User: The target is a bacterial ribonuclease P protein component, and the site mixes greasy leucines with charged glutamates and lysines. How can a nanobody cover the hydrocarbon while keeping those charges satisfied?

Target: MSEALKKTSRLLEKADYEHVFKKGLRHHGKYFLVIVCPNELETARVGVVVSRKVSPRAVVRNQIKRQIRESFRRKKNLLKGLDFVVVAKNAAAGIDRLTLRSSLESYWRKNSDNVY

Starting nanobody: QVQLVESGGGVVQPGRSLRLSCAASGSTSNIYRSGWYRQAPGKQRELVASIRSSNGRTNYADSVKGRFTISRDNSKNTMYLQMNSLKPEDTAVYYCYAVALLRDSSGNWFPYIYWGQGTQVTVSS

Predicted structure:
């Protein structure tokens, strides 16, 4: 069973999203905008934004959200103390799951994957 | 860029102590968190201890709490792991790590994790 990302690792409050959007450091990729901001916690948190402009179909939006959360879940222990907001760009719609996964893994994978 | 060099590993008997050092050089001002991971044979790498640059707040794995102490000497850019009351299950390769927020040449920000090469700690009778 693939457990959903635990609530303690999700960015749930509007104020937390607003803080990350206002103060966070931006990384623009082809399919995603990723914004990162230090927090004062001993956990890593992710907020996921997939608007109707990306797709009017909820099933498509939820598939993209699931890919983001799954990718984050695998790396969160290395990213403790950081809040992330991941915003899907319109180009993320209609792209196969393997390509989306590669794009997300390329972001998290940079130097965090060099030593297991 | 940051380079991390570990030292202080070795072979010791159970109940003894070791002190690991991690010397950092380069552009260390962007580091916001550093610490130690370990990997035992046949196991996944696990967090041992971490220390936050901004306020010195520490965090420990339950298995080492009360026995291990992480500290930092800012004048030497060196982080330490004091390992007391060592047990055979502490046998592992110990890696220091540091997390920074860096900017690439395109102006994009990303988290970047520096790793040391590892130092072996063996606890055996």
């Amino acid at each position: 069973m693939s457990e959903a990302l635990k609530k303690t690792s999700r960015l749930l409050e509007k104020a937390d999203y607003e803080h990350v959007f206002k103060k966070g450091l931006r990384h623009h990729g082809k399919y995603f905008l990723v914004i990162v901001c230090p927090n004062e916690l001993e956990t890593a948190r992710v907020g996921v934004v997939v608007s109707r402009k990306v797709s009017p179909r909820a099933v498509v939006r939820n598939q993209i959200k699931r890919q983001i959360r799954e990718s984050f879940r695998r790396k969160k222990n290395l990213l403790k103390g950081l809040d992330f907001v991941v915003v899907a760009k319109n180009a993320a719609a209609g792209i196969d799951r393997l390509t989306l996964r590669s794009s997300l893994e390329s972001y998290w994978r940079k130097n965090s994957d060099n030593v297991y | 860029q940051v380079q991390l060099v570990e030292s202080g590993g070795g072979v010791v008997q159970p109940g003894r102590s070791l002190r690991l050092s991690c010397a950092a050089s380069g552009s260390t001002s962007n580091i916001y968190r550093s610490g130690w991971y370990r990997q035992a044979p046949g196991k996944q790498r696990e967090l041992v201890a971490s220390i936050r640059s901004s306020n010195g707040r520490t965090n420990y794995a339950d298995s080492v709490k009360g026995r291990f102490t992480i500290s930092r000497d800012n004048s030497k850019n060196t982080m330490y792991l004091q390992m007391n009351s060592l047990k055979p299950e502490d046998t592992a390769v110990y890696y220091c790590y540091a997390v920074a927020l860096l900017r690439d040449s395109s102006g994009n920000w990303f988290p970047y994790i520096y790793w040391g090469q590892g130092t072996q700690v063996t606890v055996s009778s």

Advisor: It has to balance burial against polar pairing, mainly through its binding loops, CDR1 to CDR3. Every structure and outcome here is computed, not measured. Numbering is sequential along each chain, with no antibody scheme. Changed residues are always the binder's, and the partners they touch are the target's.

User: Phe110 in CDR3 rests against the target's Lys110. In which direction does F110W push binding?

Advisor: Downward, by prediction, and the variant has no reliable placement on the target. The larger ring may not fit in this setting, so the starting design stays.

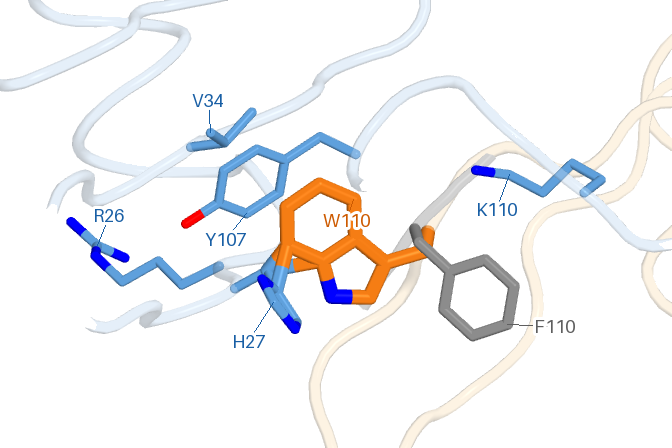
F110W near target His27, Tyr107 and Lys110, with the old side chain gray, the new one orange and target residues blue. The close-ups each come from a single predicted structure, whose polar contacts are dashed; the description keeps to bonds found in a majority of the models.

User: Arg33 in CDR1 forms a salt bridge with Glu42 and hydrogen-bonds to the Lys80 backbone. Arg52 in CDR2 also pairs with Glu42, touches Glu40 and bonds to the Asn39 and Leu41 backbone. Tyr112 in CDR3 grazes Asn111. Does R33W/R52K/Y112H strengthen the hold?

Advisor: No, predicted binding gets much weaker, with no dependable pose. Removing both arginines from around Glu42 may be responsible, though no single change can be blamed.

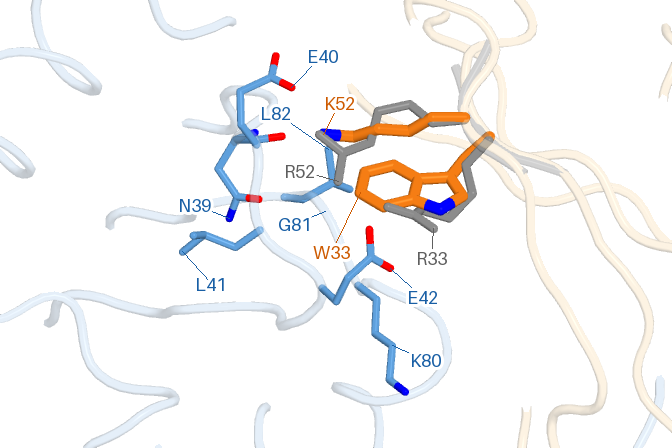
R33W and R52K overlaid on the earlier pose, near target Glu40, Glu42 and Lys80.

User: Ile113 in CDR3 lies against Leu78 and Asn111. Would you expect I113D to destabilise the complex?

Advisor: Yes, the complex is likely destabilised, and severely. No clear binding mode emerges. Aspartate probably pays heavily to shed water beside a leucine that offers nothing to its charge.

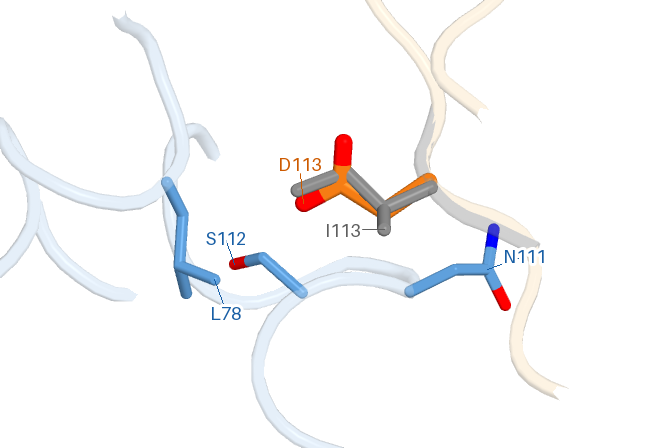
I113D overlaid on the earlier pose, near target Leu78 and Asn111.

User: Take Arg33 alone, with its links to Glu42 and the Lys80 backbone. Does the R33T variant gain or lose affinity?

Advisor: It is predicted to lose a great deal, and its placement is uncertain. Threonine is short and neutral, so it presumably cannot replace either link.

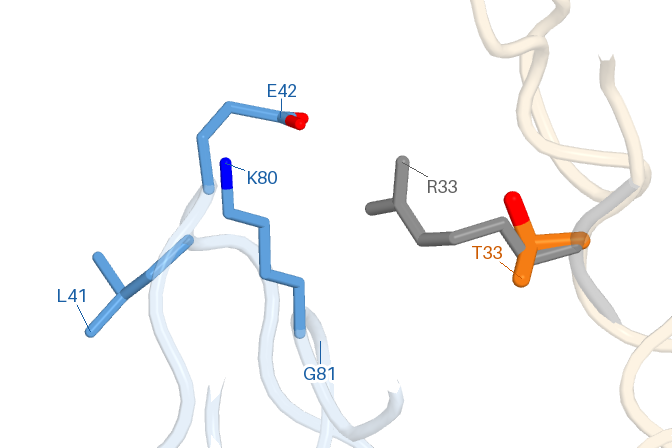
R33T overlaid on the earlier pose, near target Glu42 and Lys80.

User: Arg57 in CDR2 bonds to the Glu40 backbone, Phe110 meets Lys110, and Ile113 covers Leu78. Is R57Y/F110S/I113L a poorer binder than the best design so far?

Advisor: Yes, a far poorer one in the modelling, without a settled pose. Serine gives up an aromatic surface, tyrosine drops a charge and leucine branches differently; any could contribute.

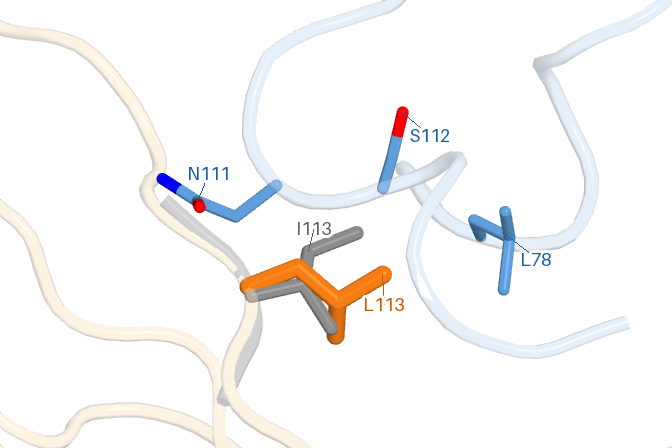
I113L overlaid on the earlier pose, near target Leu78 and Asn111.

User: Trp109 in CDR3 lies over Leu25 and Arg26 on a target strand, and its backbone bonds to that of Arg26. How does binding shift, if at all, with W109I?

Advisor: It is expected to shift downward, and the pose becomes doubtful. Isoleucine could still make the backbone bond, so the loss of the broad ring is the likelier cause.

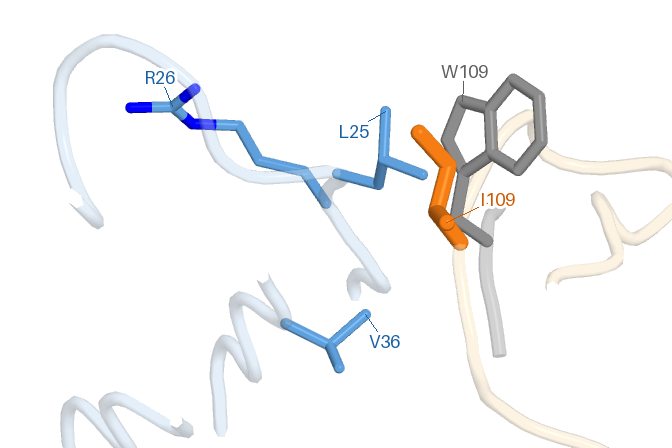
W109I overlaid on the earlier pose, near target Leu25 and Arg26.

User: Ser50 in CDR2 only brushes Glu42. Which way does S50F push binding?

Advisor: Steeply downward in the prediction, with no trustworthy pose. A bulky ring may crowd Glu42 where the binder's arginines pair with it.

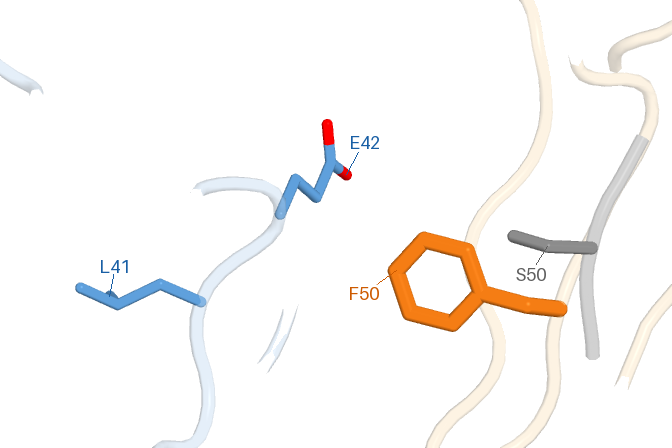
S50F near target Leu41 and Glu42.

User: Arg52 grips the loop carrying Glu40 and Glu42, Gly107 in CDR3 skims Arg26, and Trp109 covers Leu25 and Arg26. Does R52D/G107K/W109F strengthen the hold?

Advisor: No, computed binding gets much weaker, and the arrangement is unresolved. Aspartate near glutamates and lysine near arginine could both repel, while the smaller ring may cover less.

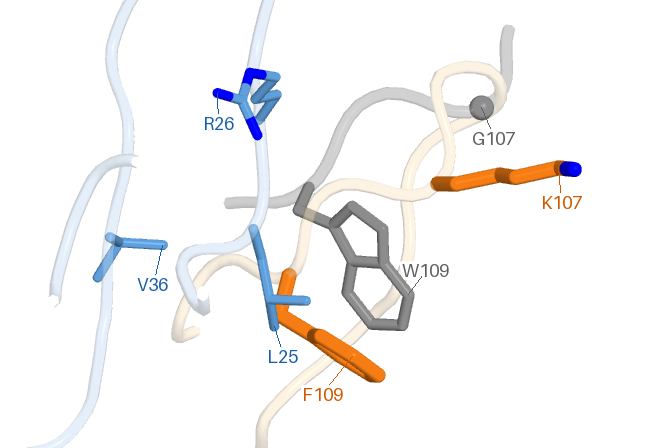
W109F and G107K overlaid on the earlier pose, near target Leu25 and Arg26.

User: In CDR3, Leu101 nestles among Leu25, Val36, Pro38 and Leu82. Asn108 touches His27 and bonds to the His28 backbone, and Pro111 meets Leu79, Phe84 and Tyr107. Would you expect L101Y/N108M/P111E to destabilise the complex?

Advisor: Yes, it is likely destabilised by a wide margin, with no convincing pose. Tyrosine may overfill the hydrophobic patch, methionine lacks the hydrogen-bonding amide, and glutamate brings charge to a nonpolar surface.

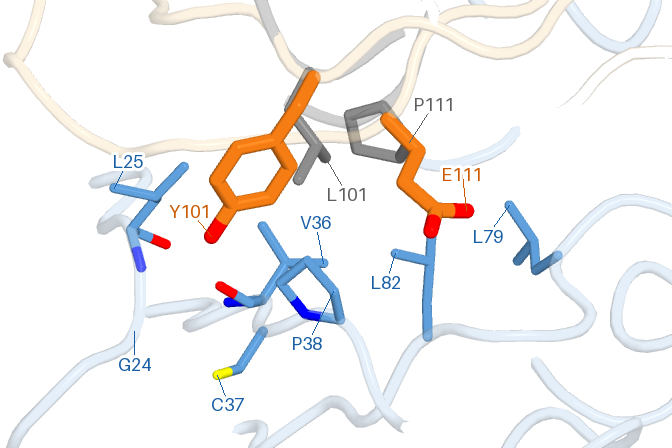
L101Y and P111E overlaid on the earlier pose, near target Leu25, Val36, Leu79 and Leu82.

User: Arg52 has its Glu42 salt bridge, its Glu40 contact and its bonds to the Asn39 and Leu41 backbone. Does R52F alone gain or lose affinity?

Advisor: It gains a great deal of predicted affinity and becomes the best design so far. Phe52 leans on Glu40 and gives up the polar links. The binder's Ser54 now hydrogen-bonds to Glu40 and its Tyr112 reaches Lys110, while framework Arg45 stops resting on the target's Tyr116. Perhaps a flat ring fits this loop better, and Arg33 is partner enough for Glu42.

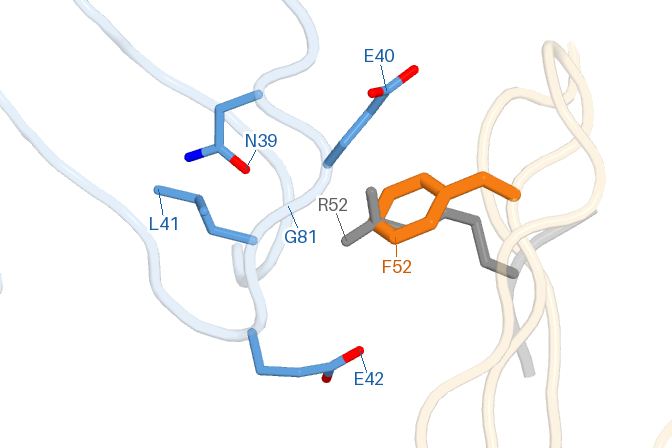
R52F near target Glu40, Leu41 and Glu42.

User: With Phe52 carried forward, Ser54 in CDR2 bonds to Glu40, Leu101 fills the hydrophobic patch, and Asn108 holds His27 and His28. Is S54T/L101S/N108Y a poorer binder?

Advisor: Yes, it is predicted to be much poorer, and cannot be placed with confidence. Serine would leave the patch underfilled, although the other changes may share the blame.

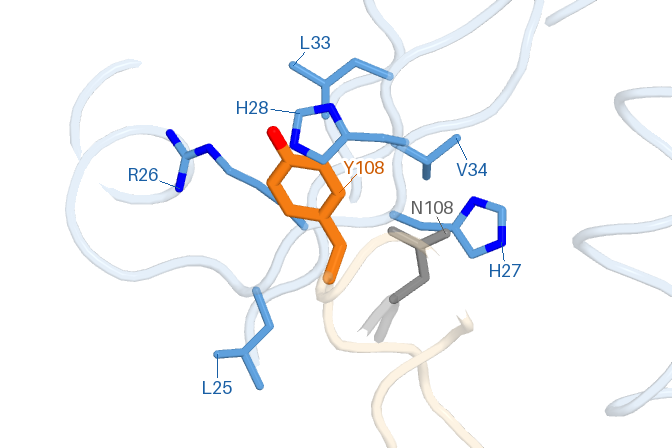
N108Y overlaid on the earlier pose, near target His27 and His28.

User: Asn59 in CDR2 touches Glu42 and now hydrogen-bonds to it. How does binding shift with N59K?

Advisor: It shifts sharply downward in the prediction. Lys59 still touches Glu42 but forms neither a hydrogen bond nor a salt bridge, and the binder's Pro111 loses Tyr107. An opposite charge apparently helps little without the right geometry.

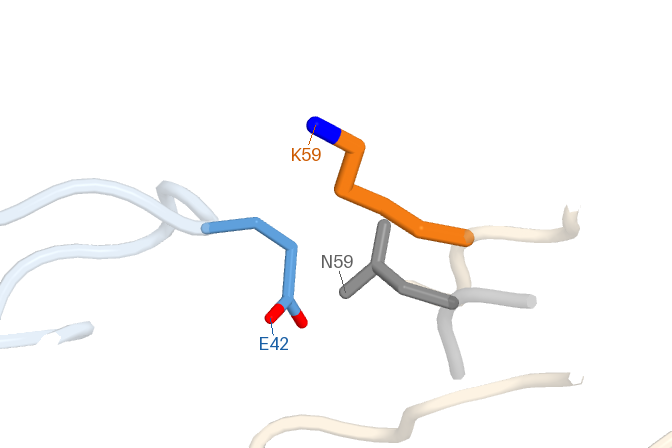
N59K beside target Glu42.

User: Leu101 sits among Leu25, Val36, Pro38 and Leu82, and Trp109 lies along Leu25 and Arg26. Tyr112 touches Lys110 and bonds through its backbone to Asn111. In which direction does L101Y/W109L/Y112F push binding?

Advisor: Far downward, as modelled, leaving the pose in doubt. The result echoes earlier variants that enlarge position 101 or shrink position 109, but does not separate the effects.

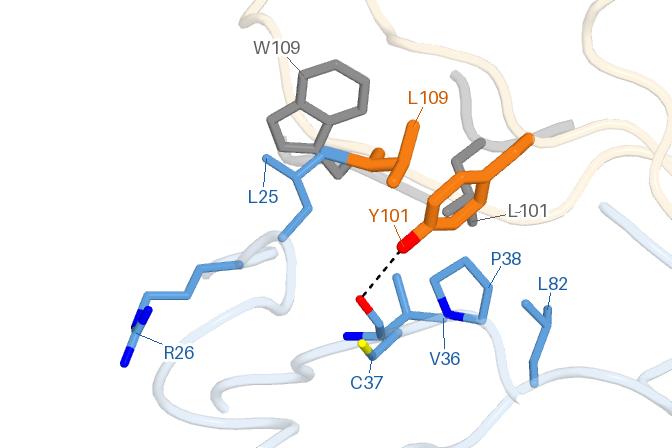
L101Y and W109L near target Leu25, Arg26, Val36 and Leu82.

User: Phe52 leans on Glu40, Ser54 bonds to it, and Asn59 bonds to Glu42. Does F52V/S54D/N59D strengthen the hold?

Advisor: No, predicted binding gets much weaker. The pose moves, Val52 and Asp54 make no lasting contact, and Asp59 sits close to the like-charged Glu42. The binder's Arg33 loses its salt bridge and its Pro111 loses Leu82. Repulsion from the acidic loop is a plausible contributor.

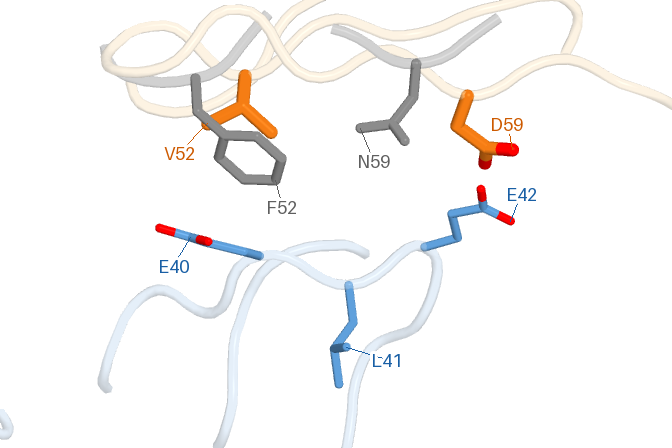
N59D and F52V near target Glu40, Leu41 and Glu42.

User: Phe52 and Ser54 both meet Glu40, while Ile113 meets Leu78 and Asn111. Would you expect F52N/S54W/I113Y to destabilise the complex?

Advisor: Yes, it is likely to be greatly destabilised, and no firm pose appears. Losing the ring at 52 could matter, as could excess bulk at 54 or 113.

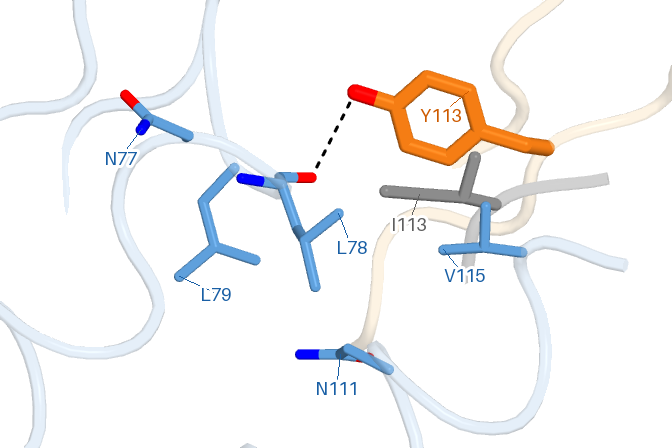
I113Y overlaid on the earlier pose, near target Leu78 and Asn111.

User: Asn108 holds His27 and His28. Pro111 now touches Leu79, Leu82, Phe84, Tyr107 and Asn111, and Tyr112 meets Lys110 and Asn111. Does N108L/P111S/Y112Q gain or lose affinity?

Advisor: It loses much of its predicted affinity, with no assured placement. Serine may loosen CDR3 and cover less hydrophobic surface than proline, though the lost amide and aromatic ring could also count.

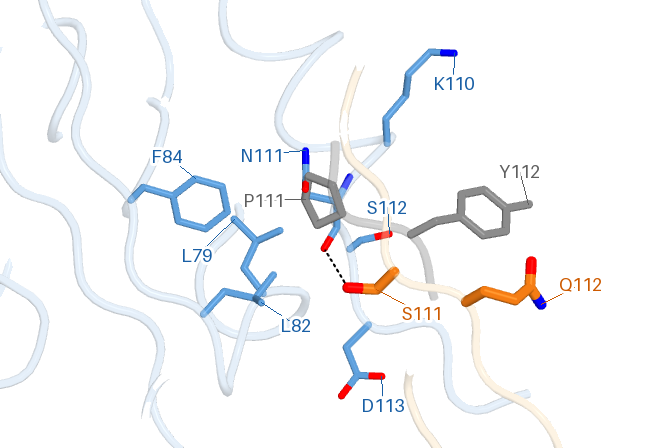
P111S and Y112Q overlaid on the earlier pose, near target Leu79, Phe84, Lys110 and Asn111.

User: Ser54 bonds to Glu40, Val99 in CDR3 has no persistent target contact, and Phe110 rests on Lys110. Is S54G/V99S/F110W a poorer binder than the best design so far?

Advisor: No, it is predicted to be a better binder, and all its changes are kept. Trp110 spreads across His27, Tyr107 and Lys110. Gly54 hardly reaches Glu40, the binder's Asn55 now touches that glutamate, and Ser99 stays clear of the target. In exchange, Arg33 loses its backbone bond to Lys80 and sits near that residue's positive charge, Pro111 loses Leu82, and Tyr112 loses Lys110.

The wider tryptophan contact may help, but F110W alone sets the starting design back. Its value may depend on Phe52, Gly54 or Ser99, or the gain may come from the other changes.

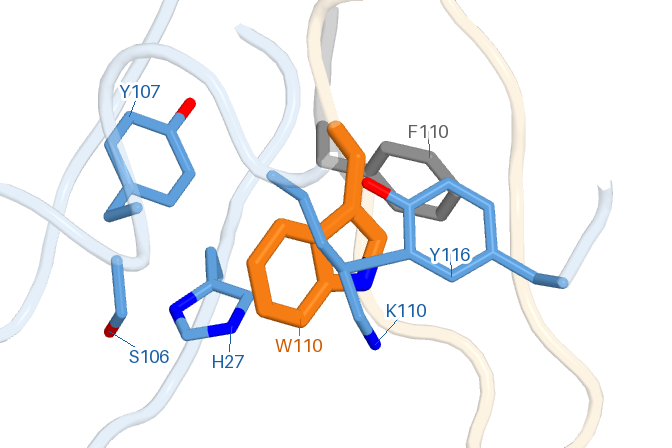
F110W near target His27, Tyr107 and Lys110.

User: Which design is best overall?

Advisor: The one carrying R52F/S54G/V99S/F110W, which is predicted to bind far better than the start and has a confidently modelled interface.

Final nanobody: QVQLVESGGGVVQPGRSLRLSCAASGSTSNIYRSGWYRQAPGKQRELVASIFSGNGRTNYADSVKGRFTISRDNSKNTMYLQMNSLKPEDTAVYYCYASALLRDSSGNWWPYIYWGQGTQVTVSS

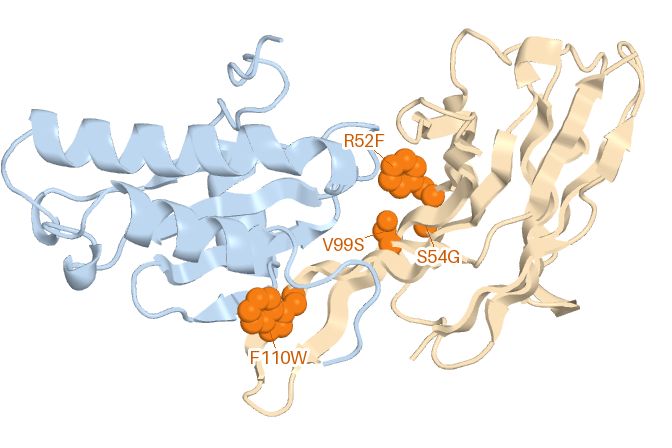
The whole final complex, with the target pale blue, the binder pale orange and side chains that differ from the start as orange spheres.

User: What does this target want from a binder?

Advisor: Around the target's acidic loop, the predictions favor arginine at binder position 33 to pair with Glu42, and phenylalanine at 52, which finally lies across Glu40, Leu41, Glu42 and Gly81. Small, neutral polar residues complete the fit: Ser50 bonds to Glu42, Asn55 bonds to Glu40, and Asn59 touches Glu42.

On the hydrophobic surface, they favor Tyr32 against the target's Gly81 and Leu82, Leu101 in the patch around Val36, Pro111 against Leu79 and Tyr107, and Ile113 on Leu78. Along the target strand, they favor Trp109 over Leu25 and Arg26, with Asn108 bonded to the His28 backbone. The case for positions 32, 55, 101, 108 and 111 rests on contacts or combined changes, and tryptophan at 110 is favored only alongside the other final changes.

They argue against a short neutral residue at 33, bulk at 50, lysine at 59, a smaller side chain at 109 and an acid at 113. With less certainty, they also disfavor acids facing the target's glutamates.